Engineer: This site on Chromobacterium violaceum glutaminase mixes greasy side chains with charged ones, so a binder must cover nonpolar surface without stranding charges away from water.

The target is: MNLQALIEDIRQQVLPFYDQGRVADYIPALASVPPHQFGIAIHTLDGREHACGDADTPFSIQSISKAFMLALTLQADGEQLWRHVGKEPSGNPFNSLVQLEYEHGIPRNPFINAGALVVTDRAIGHFGDAHARLLAWLREETGNAGLMADQAIAASERAHGDRNAALAHFMKSYGNLGHPVETVLDQYFHNCSIAMSCRELARAGLFLANHGLSPQTGTQYLSRSQAKQVNAVMLTCGTYDAAGEFAYRVGLPVKSGVGGGLLAVIPGKMAIAAWSPQLDARGNSVLGLEALDRFTTRTGLSIF

The starting 66-residue minibinder is: MTKSEILRRFREFAVTQEEVEDAEEVARGAELAREFLAAGGLDPNEAQFAKTLIRLLEARARRLEQ

Modelled complex:
Amino acid sequence: MNLQALIEDIRQQVLPFYDQGRVADYIPALASVPPHQFGIAIHTLDGREHACGDADTPFSIQSISKAFMLALTLQADGEQLWRHVGKEPSGNPFNSLVQLEYEHGIPRNPFINAGALVVTDRAIGHFGDAHARLLAWLREETGNAGLMADQAIAASERAHGDRNAALAHFMKSYGNLGHPVETVLDQYFHNCSIAMSCRELARAGLFLANHGLSPQTGTQYLSRSQAKQVNAVMLTCGTYDAAGEFAYRVGLPVKSGVGGGLLAVIPGKMAIAAWSPQLDARGNSVLGLEALDRFTTRTGLSIF
Amino acid sequence: MTKSEILRRFREFAVTQEEVEDAEEVARGAELAREFLAAGGLDPNEAQFAKTLIRLLEARARRLEQ
């Protein structure tokens, strides 16, 4: 199968979907991103790379950082992590205090904001500076020592972060955060502000397609069982309120971010990253979803 | 009232504010949160939560008045 020709054709097929979504505007730094951009990149376990469009344009990975922070933290914390955060999709808006009260301060899953704050808190206990640890890992996996958080985006997240602060303080009142809220929030906002290209993101996600073993470094970051756990939670919780639709249309573990990125994993085969900043009503990239749908439909490479 | 009971009541109060859609009622909620903060008895984390909740409620009240 000629994967390069396939993604080039898919790009042409999805360009007409421009302007069927909107760029994220909940913080000013994201609102200014030019809307008509699309990139896609593939890294296969046999060492091949394919990319087209804006695949080398850096973008804010936002909630995609949650998948990598989960992986690092799960490796260090083991089964203890799951005592502090659940593994089920949320039935409510991802920022709900009602849900947290019902669950006594234990967030539903690691991919809603409350859950990601708990994962970050646990990571601080293991690494001290969880953001520095994540960034060092991403630099190693991508081979790009210049990866960094965009400080303007991190500052904008902090300035508009009162909802996340309320979630963190609420969970701390139940004893489910151990570190100072401002420390957890700062590292969380910096994680969300990491800028990466599609090519870099697909490379960084490739270990999830390989049972936790990185082909780039030869390092076993997760056990086979832990890699299954991360992929399973991505499948069921990774795309905000649209996890069912992504399972139906794409049939892969996917983590999305409101910067317009998607990271998809085909276990045993490859990692795929797509990016287009215009989001649907549920906060997922319009062109990114269309591209992944066409990819799995035409290749038959869903997990189903 | 014990510290445990004060904390529980404050958390219950915070949850009730997510469901309020009336601008005047939201503004009164912010005033009540200020009273919780001013009365004392909250530890530093609870005090910061109260301050954060006040900011959220005041922003919501302004949006609902528009």
């Amino acid at each position: 199968m000629n994967l390069q020709a396939l993604i080039e054709d898919i790009r042409q097929q999805v360009l007409p979907f421009y302007d069927q979504g909107r760029v994220a505007d909940y913080i000013p730094a994201l609102a200014s991103v030019p809307p008509h951009q699309f990139g896609i990149a593939i890294h296969t376990l046999d060492g091949r790379e394919h990319a087209c469009g804006d695949a080398d344009t850096p973008f804010s990975i936002q909630s995609i950082s949650k998948a990598f922070m989960l992986a690092l933290t799960l490796q260090a914390d083991g089964e203890q992590l799951w005592r502090h955060v659940g593994k089920e999709p949320s039935g409510n808006p991802f920022n709900s205090l009602v849900q947290l009260e019902y669950e006594h301060g234990i967030p539903r899953n690691p991919f809603i904001n409350a859950g990601a704050l708990v994962v970050t808190d646990r990571a601080i206990g293991h690494f001290g500076d969880a953001h520095a640890r994540l960034l060092a890992w991403l630099r190693e996996e991508t081979g790009n020592a210049g990866l960094m958080a965009d400080q303007a985006i991190a500052a904008s997240e902090r300035a508009h972060g009162d909802r996340n602060a309320a979630l963190a303080h609420f969970m701390k009142s139940y004893g489910n955060l151990g570190h100072p809220v401002e420390t957890v929030l700062d590292q969380y906002f910096h994680n969300c502000s990491i800028a990466m290209s599609c090519r870099e993101l697909a490379r960084a996600g490739l270990f999830l397609a390989n049972h936790g073993l990185s082909p780039q470094t030869g390092t076993q970051y997760l056990s086979r069982s832990q890699a299954k756990q991360v992929n399973a939670v991505m499948l069921t919780c990774g795309t905000y309120d649209a996890a069912g639709e992504f399972a139906y249309r794409v049939g892969l573990p996917v983590k999305s971010g409101v910067g317009g990125g998607l990271l998809a994993v085909i276990p045993g085969k490859m990692a795929i990253a797509a990016w287009s900043p215009q989001l649907d009503a549920r906060g997922n990239s319009v062109l990114g979803l269309e591209a992944l749908d066409r990819f799995t439909t035409r290749t038959g490479l869903s997990i189903f | 009232m014990t510290k445990s009971e004060i904390l529980r009541r404050f958390r219950e109060f915070a949850v009730t504010q997510e469901e309020v859609e009336d601008a005047e009622e939201v503004a009164r909620g912010a005033e009540l949160a200020r009273e919780f903060l001013a009365a004392g008895g909250l530890d530093p984390n609870e005090a910061q939560f109260a301050k954060t909740l006040i900011r959220l409620l005041e922003a919501r009240a302004r949006r609902l008045e528009q």

Analyst: The structures and binding effects here are computed rather than measured, and may be mistaken.

Engineer: Take T to K at position 52, in the binder's third helix. The threonine rests against target D162, A165 and A166. Is this a better binder?

Analyst: No, it is predicted to be far poorer, with no reliable pose. Lysine could in principle pair with D162, but probably lacks room against the two alanines.

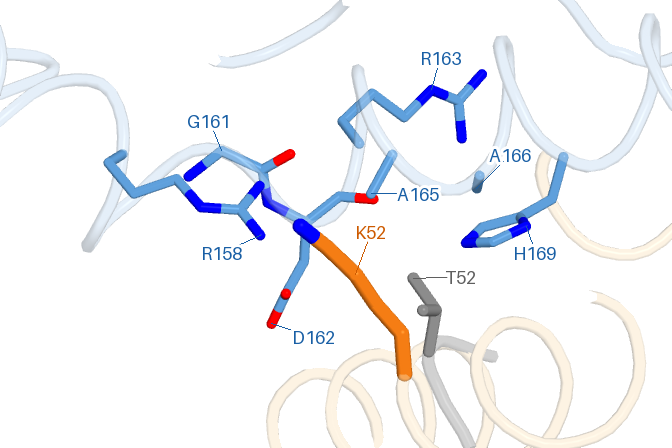
T to K at position 52 is overlaid on the parent's pose, with the old side chain gray, the new one orange, and target residues including D162, A165 and A166 blue. Dashes in these pictures mark polar contacts in a single prediction; the text follows the consensus of the predictions, so the two can differ.

Engineer: In the first helix, binder L7 touches target S173. Does L to Q at position 7 enhance affinity?

Analyst: No, predicted affinity is diminished, and the pose is uncertain. Polar glutamine may pack less well here.

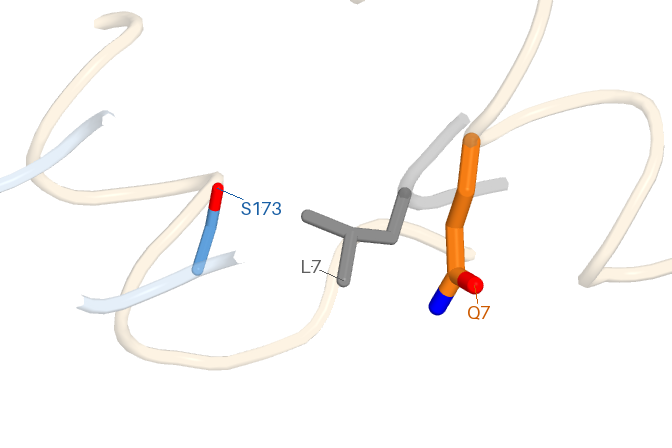
L to Q at position 7 appears beside target S173.

Engineer: Binder F49, in the third helix, lies against target A166, H169 and F170. Does F to L at position 49 cost us anything?

Analyst: No, modelled binding holds, though the parent stays. Leucine reaches the same residues, so an aromatic ring seems unnecessary.

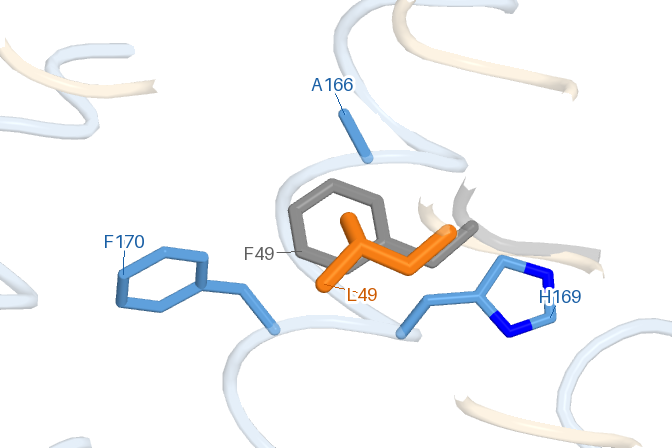
F to L at position 49 is shown with target A166, H169 and F170.

Engineer: Does F to M at position 49, facing that same patch, make a better binder?

Analyst: No, a poorer one is predicted, without a dependable pose. Methionine is also nonpolar, but its flexible chain may fit less snugly than phenylalanine or leucine.

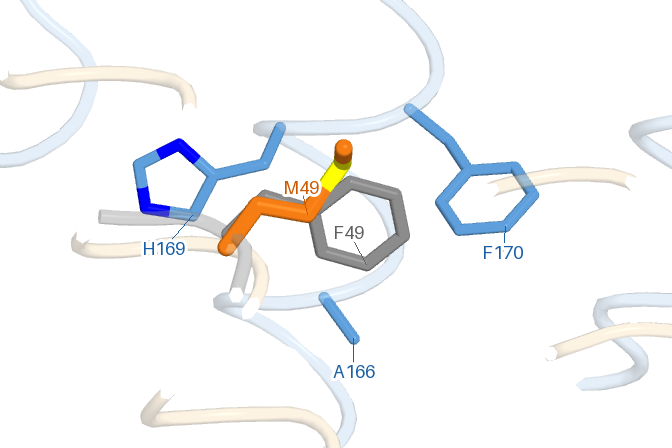
F to M at position 49 is shown with target A166, H169 and F170.

Engineer: Binder V15, in the first helix, nestles among target L97, V98, E101 and F170. Does V to E at position 15, with F to L at position 49, enhance affinity?

Analyst: No, computed affinity is greatly diminished, and no convincing pose emerges. Leucine alone is tolerated, which implicates glutamate, probably because it buries a charge near the like-charged E101.

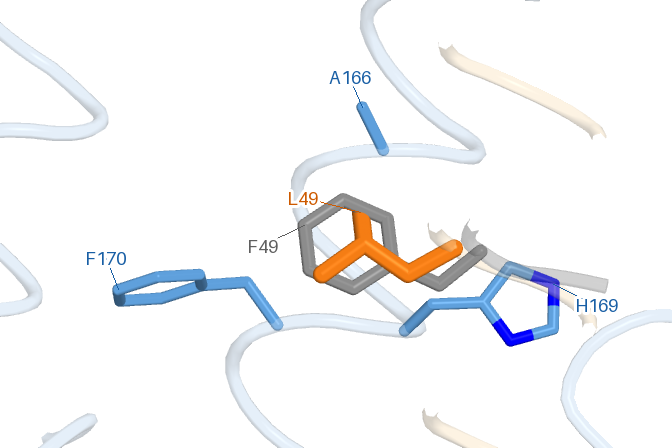
F to L at position 49, one mutation of this pair, appears with target A166, H169 and F170.

Engineer: Binder K3, in the first helix, has no lasting target contact. Does K to H at position 3 cost any binding?

Analyst: No, it gains predicted binding and becomes the parent. Histidine has no lasting contact either. Binder R60 loses its unfavorable proximity to target R163, but binder N45 loses a hydrogen bond to target H169's backbone, and F49 leaves target A166. These changes don't clearly explain the gain.

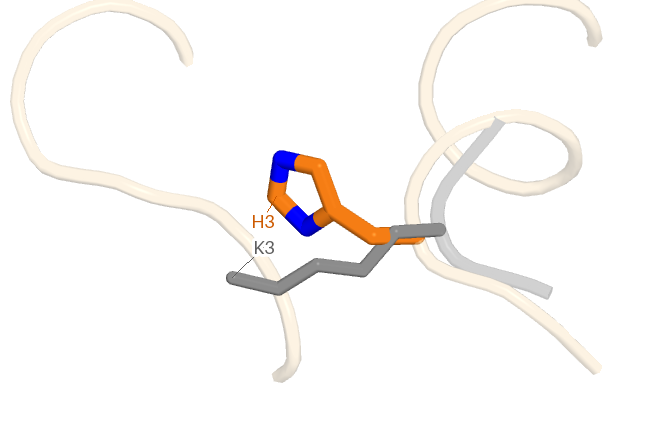
K to H at position 3 has no target residue near enough to draw.

Engineer: Binder E19, in a loop, only grazes target V98. Is E to L at position 19 a better binder?

Analyst: No, variant and parent are predicted to be on par. Leucine settles against V98, apparently to little benefit, and glutamate stays.

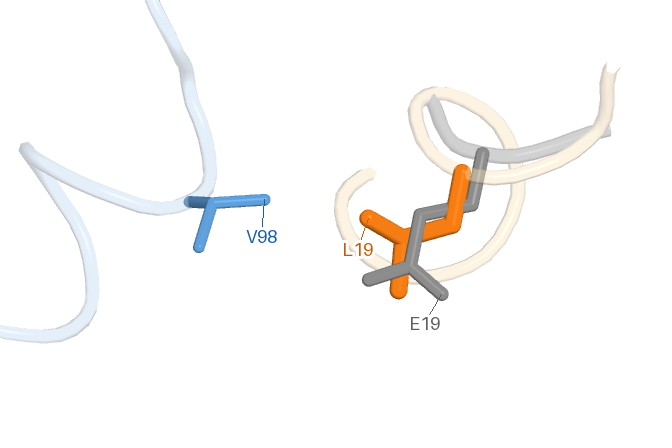
E to L at position 19 appears beside target V98.

Engineer: Does V to Y at position 15, amid target L97, V98, E101 and F170, enhance affinity?

Analyst: No, expected affinity falls sharply, leaving no trustworthy pose. Tyrosine is probably too bulky for valine's niche.

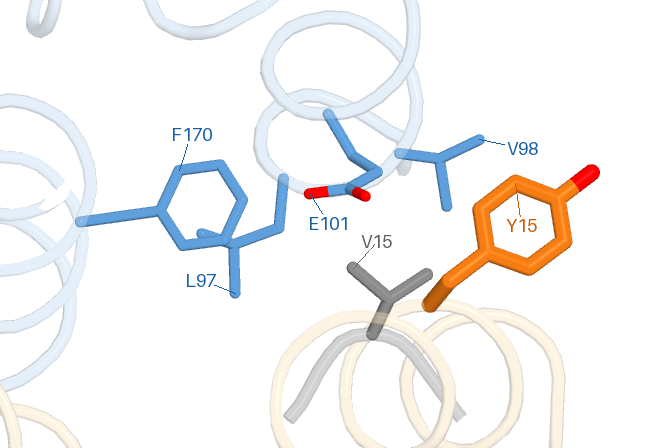
V to Y at position 15 is shown with target L97, V98, E101 and F170.

Engineer: Binder E18, ending the first helix, touches target L97 and V98, hydrogen-bonds to L97's backbone and forms a salt bridge with R163. Does E to D at position 18 cost anything?

Analyst: No, modelled binding improves, making this the parent. Aspartate gives up only V98, while binder N45 and F49 regain their lost contacts. The shorter chain may hold the same polar partners with less flexibility.

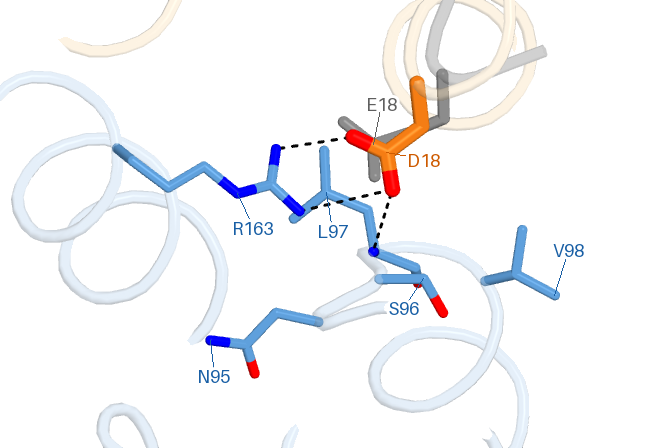
E to D at position 18 appears with target S96, L97, V98 and R163.

Engineer: Binder F49 again touches target A166, H169 and F170. Does F to L at position 49 make this parent a better binder?

Analyst: Yes, it is predicted to be better, and is carried forward. Leucine keeps those partners. Binder N45 trades a backbone hydrogen bond for packing against target H169, and binder L7 eases off target S173. Since this mutation is neutral in the starting design, its benefit seems to depend on the surrounding sequence.

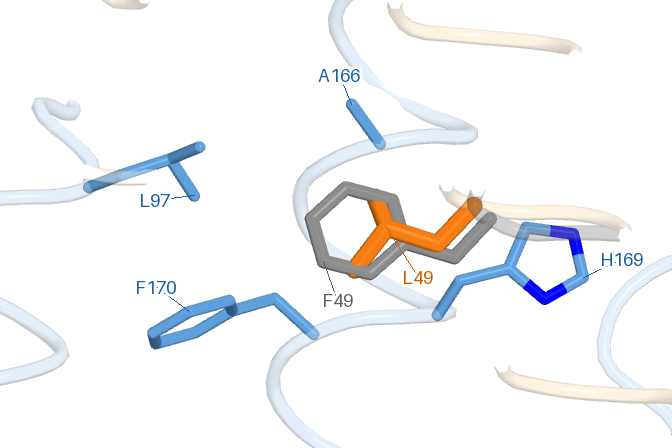
F to L at position 49 is shown with target L97, A166, H169 and F170.

Engineer: Binder D18 holds target L97 and R163, while T52 meets target D162, A165 and A166. Does D to E at position 18, with T to V at position 52, enhance affinity?

Analyst: No, computed affinity is comparable, so neither is kept. Glutamate adds contact with target S96 and a hydrogen bond to V98's backbone. Valine, shaped much like threonine, keeps the same neighbors. The two effects could be small or could cancel.

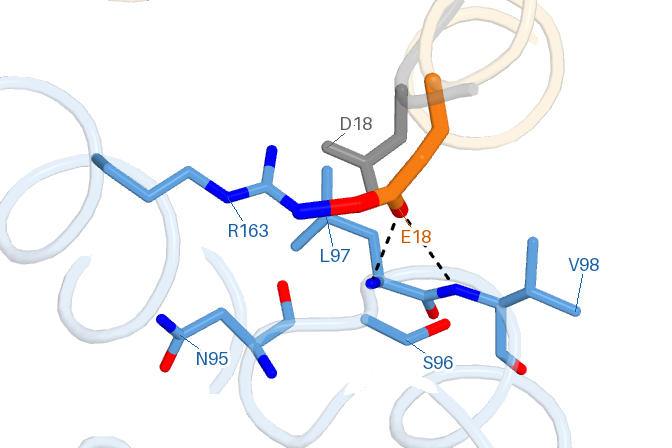
D to E at position 18 appears with target S96, L97, V98 and R163.

Engineer: Binder Q17, in the first helix, has no stable target contact, and Q48, in the third, touches target H169. Do Q to I at position 17 and Q to E at position 48 together cost binding?

Analyst: No, predicted binding rises, and both join the parent. I17 still lacks a stable contact and E48 still touches H169, so the contacts offer no explanation, and neither mutation can be credited alone.

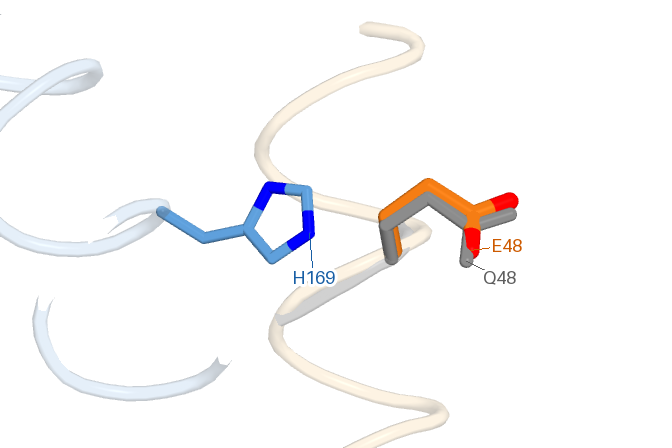
Q to E at position 48 appears beside target H169.

Engineer: Binder E19 now hydrogen-bonds to target S96 and leans on V98. Is E to D at position 19 a better binder?

Analyst: No, the prediction puts them on par, and the parent stays. Aspartate loses both contacts, suggesting they contribute little.

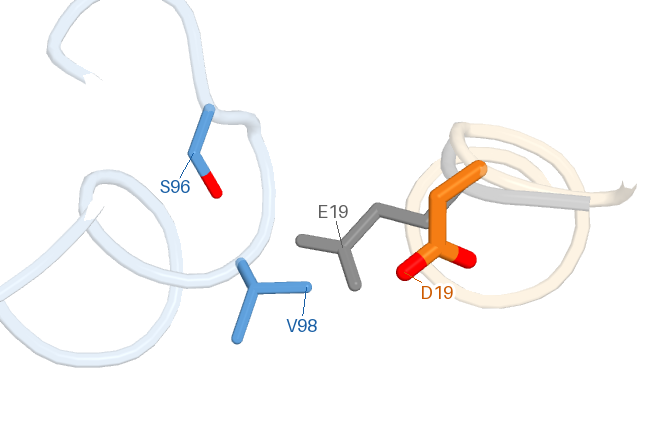
E to D at position 19 is shown with target S96 and V98.

Engineer: Binder L7 just brushes target S173. Along the same helix, R11 lies against target F170 and Y174 and hydrogen-bonds to S173's side chain and backbone. Does L to Y at position 7, with R to N at position 11, enhance affinity?

Analyst: No, modelled affinity is greatly diminished. Tyrosine touches S173 and hydrogen-bonds to its backbone, but the pose shifts. Asparagine meets only target E101, and binder V15 loses target L97, V98 and E101. Losing arginine's reach is a plausible cause, though tyrosine may contribute.

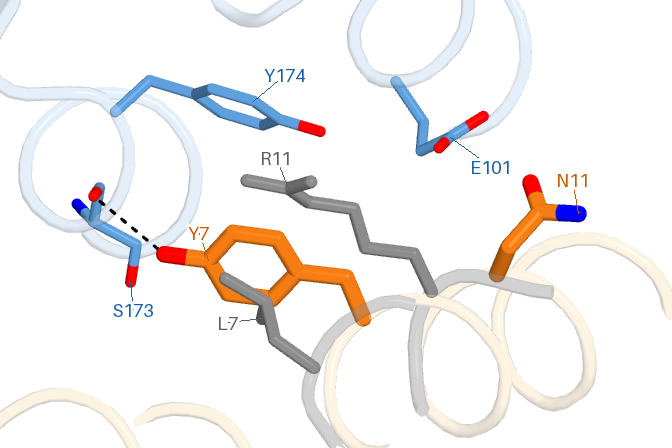
L to Y at position 7 and R to N at position 11 appear with target E101, S173 and Y174, with the parent overlaid on the new pose.

Engineer: Which design is best overall?

Analyst: The one carrying H3, I17, D18, E48 and L49, predicted to bind far better than the start, with a confidently modelled interface. Its sequence is: MTHSEILRRFREFAVTIDEVEDAEEVARGAELAREFLAAGGLDPNEAELAKTLIRLLEARARRLEQ

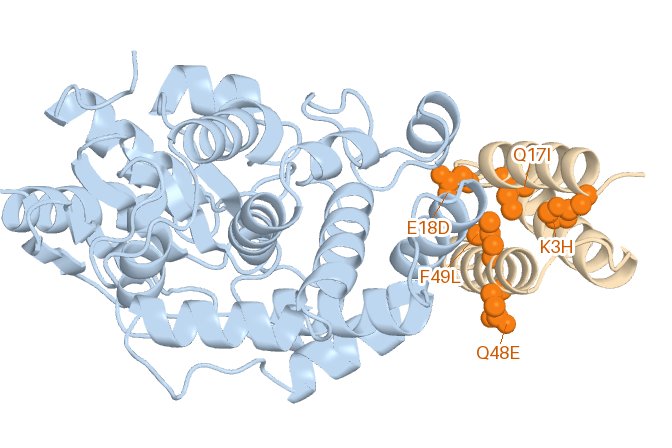
The final complex shows the target pale blue, the binder pale orange and side chains changed from the start as orange spheres.

Engineer: What does this target want from a binder?

Analyst: The predictions favor compact, nonpolar valine at 15 and leucine at 49 around target F170, with a small side chain at 52 against target A165 and A166. Around these, they favor a short acid at 18 for target L97's backbone and R163, and retaining arginine at 11 for target S173 and Y174. Binder N45 and E48 meet target H169, while binder R55 and L56 cover target D162, though none of these is tested alone. Position 19 is tolerant. Avoid glutamate or tyrosine at 15, lysine at 52, methionine at 49, glutamine at 7, and tyrosine at 7 paired with asparagine at 11.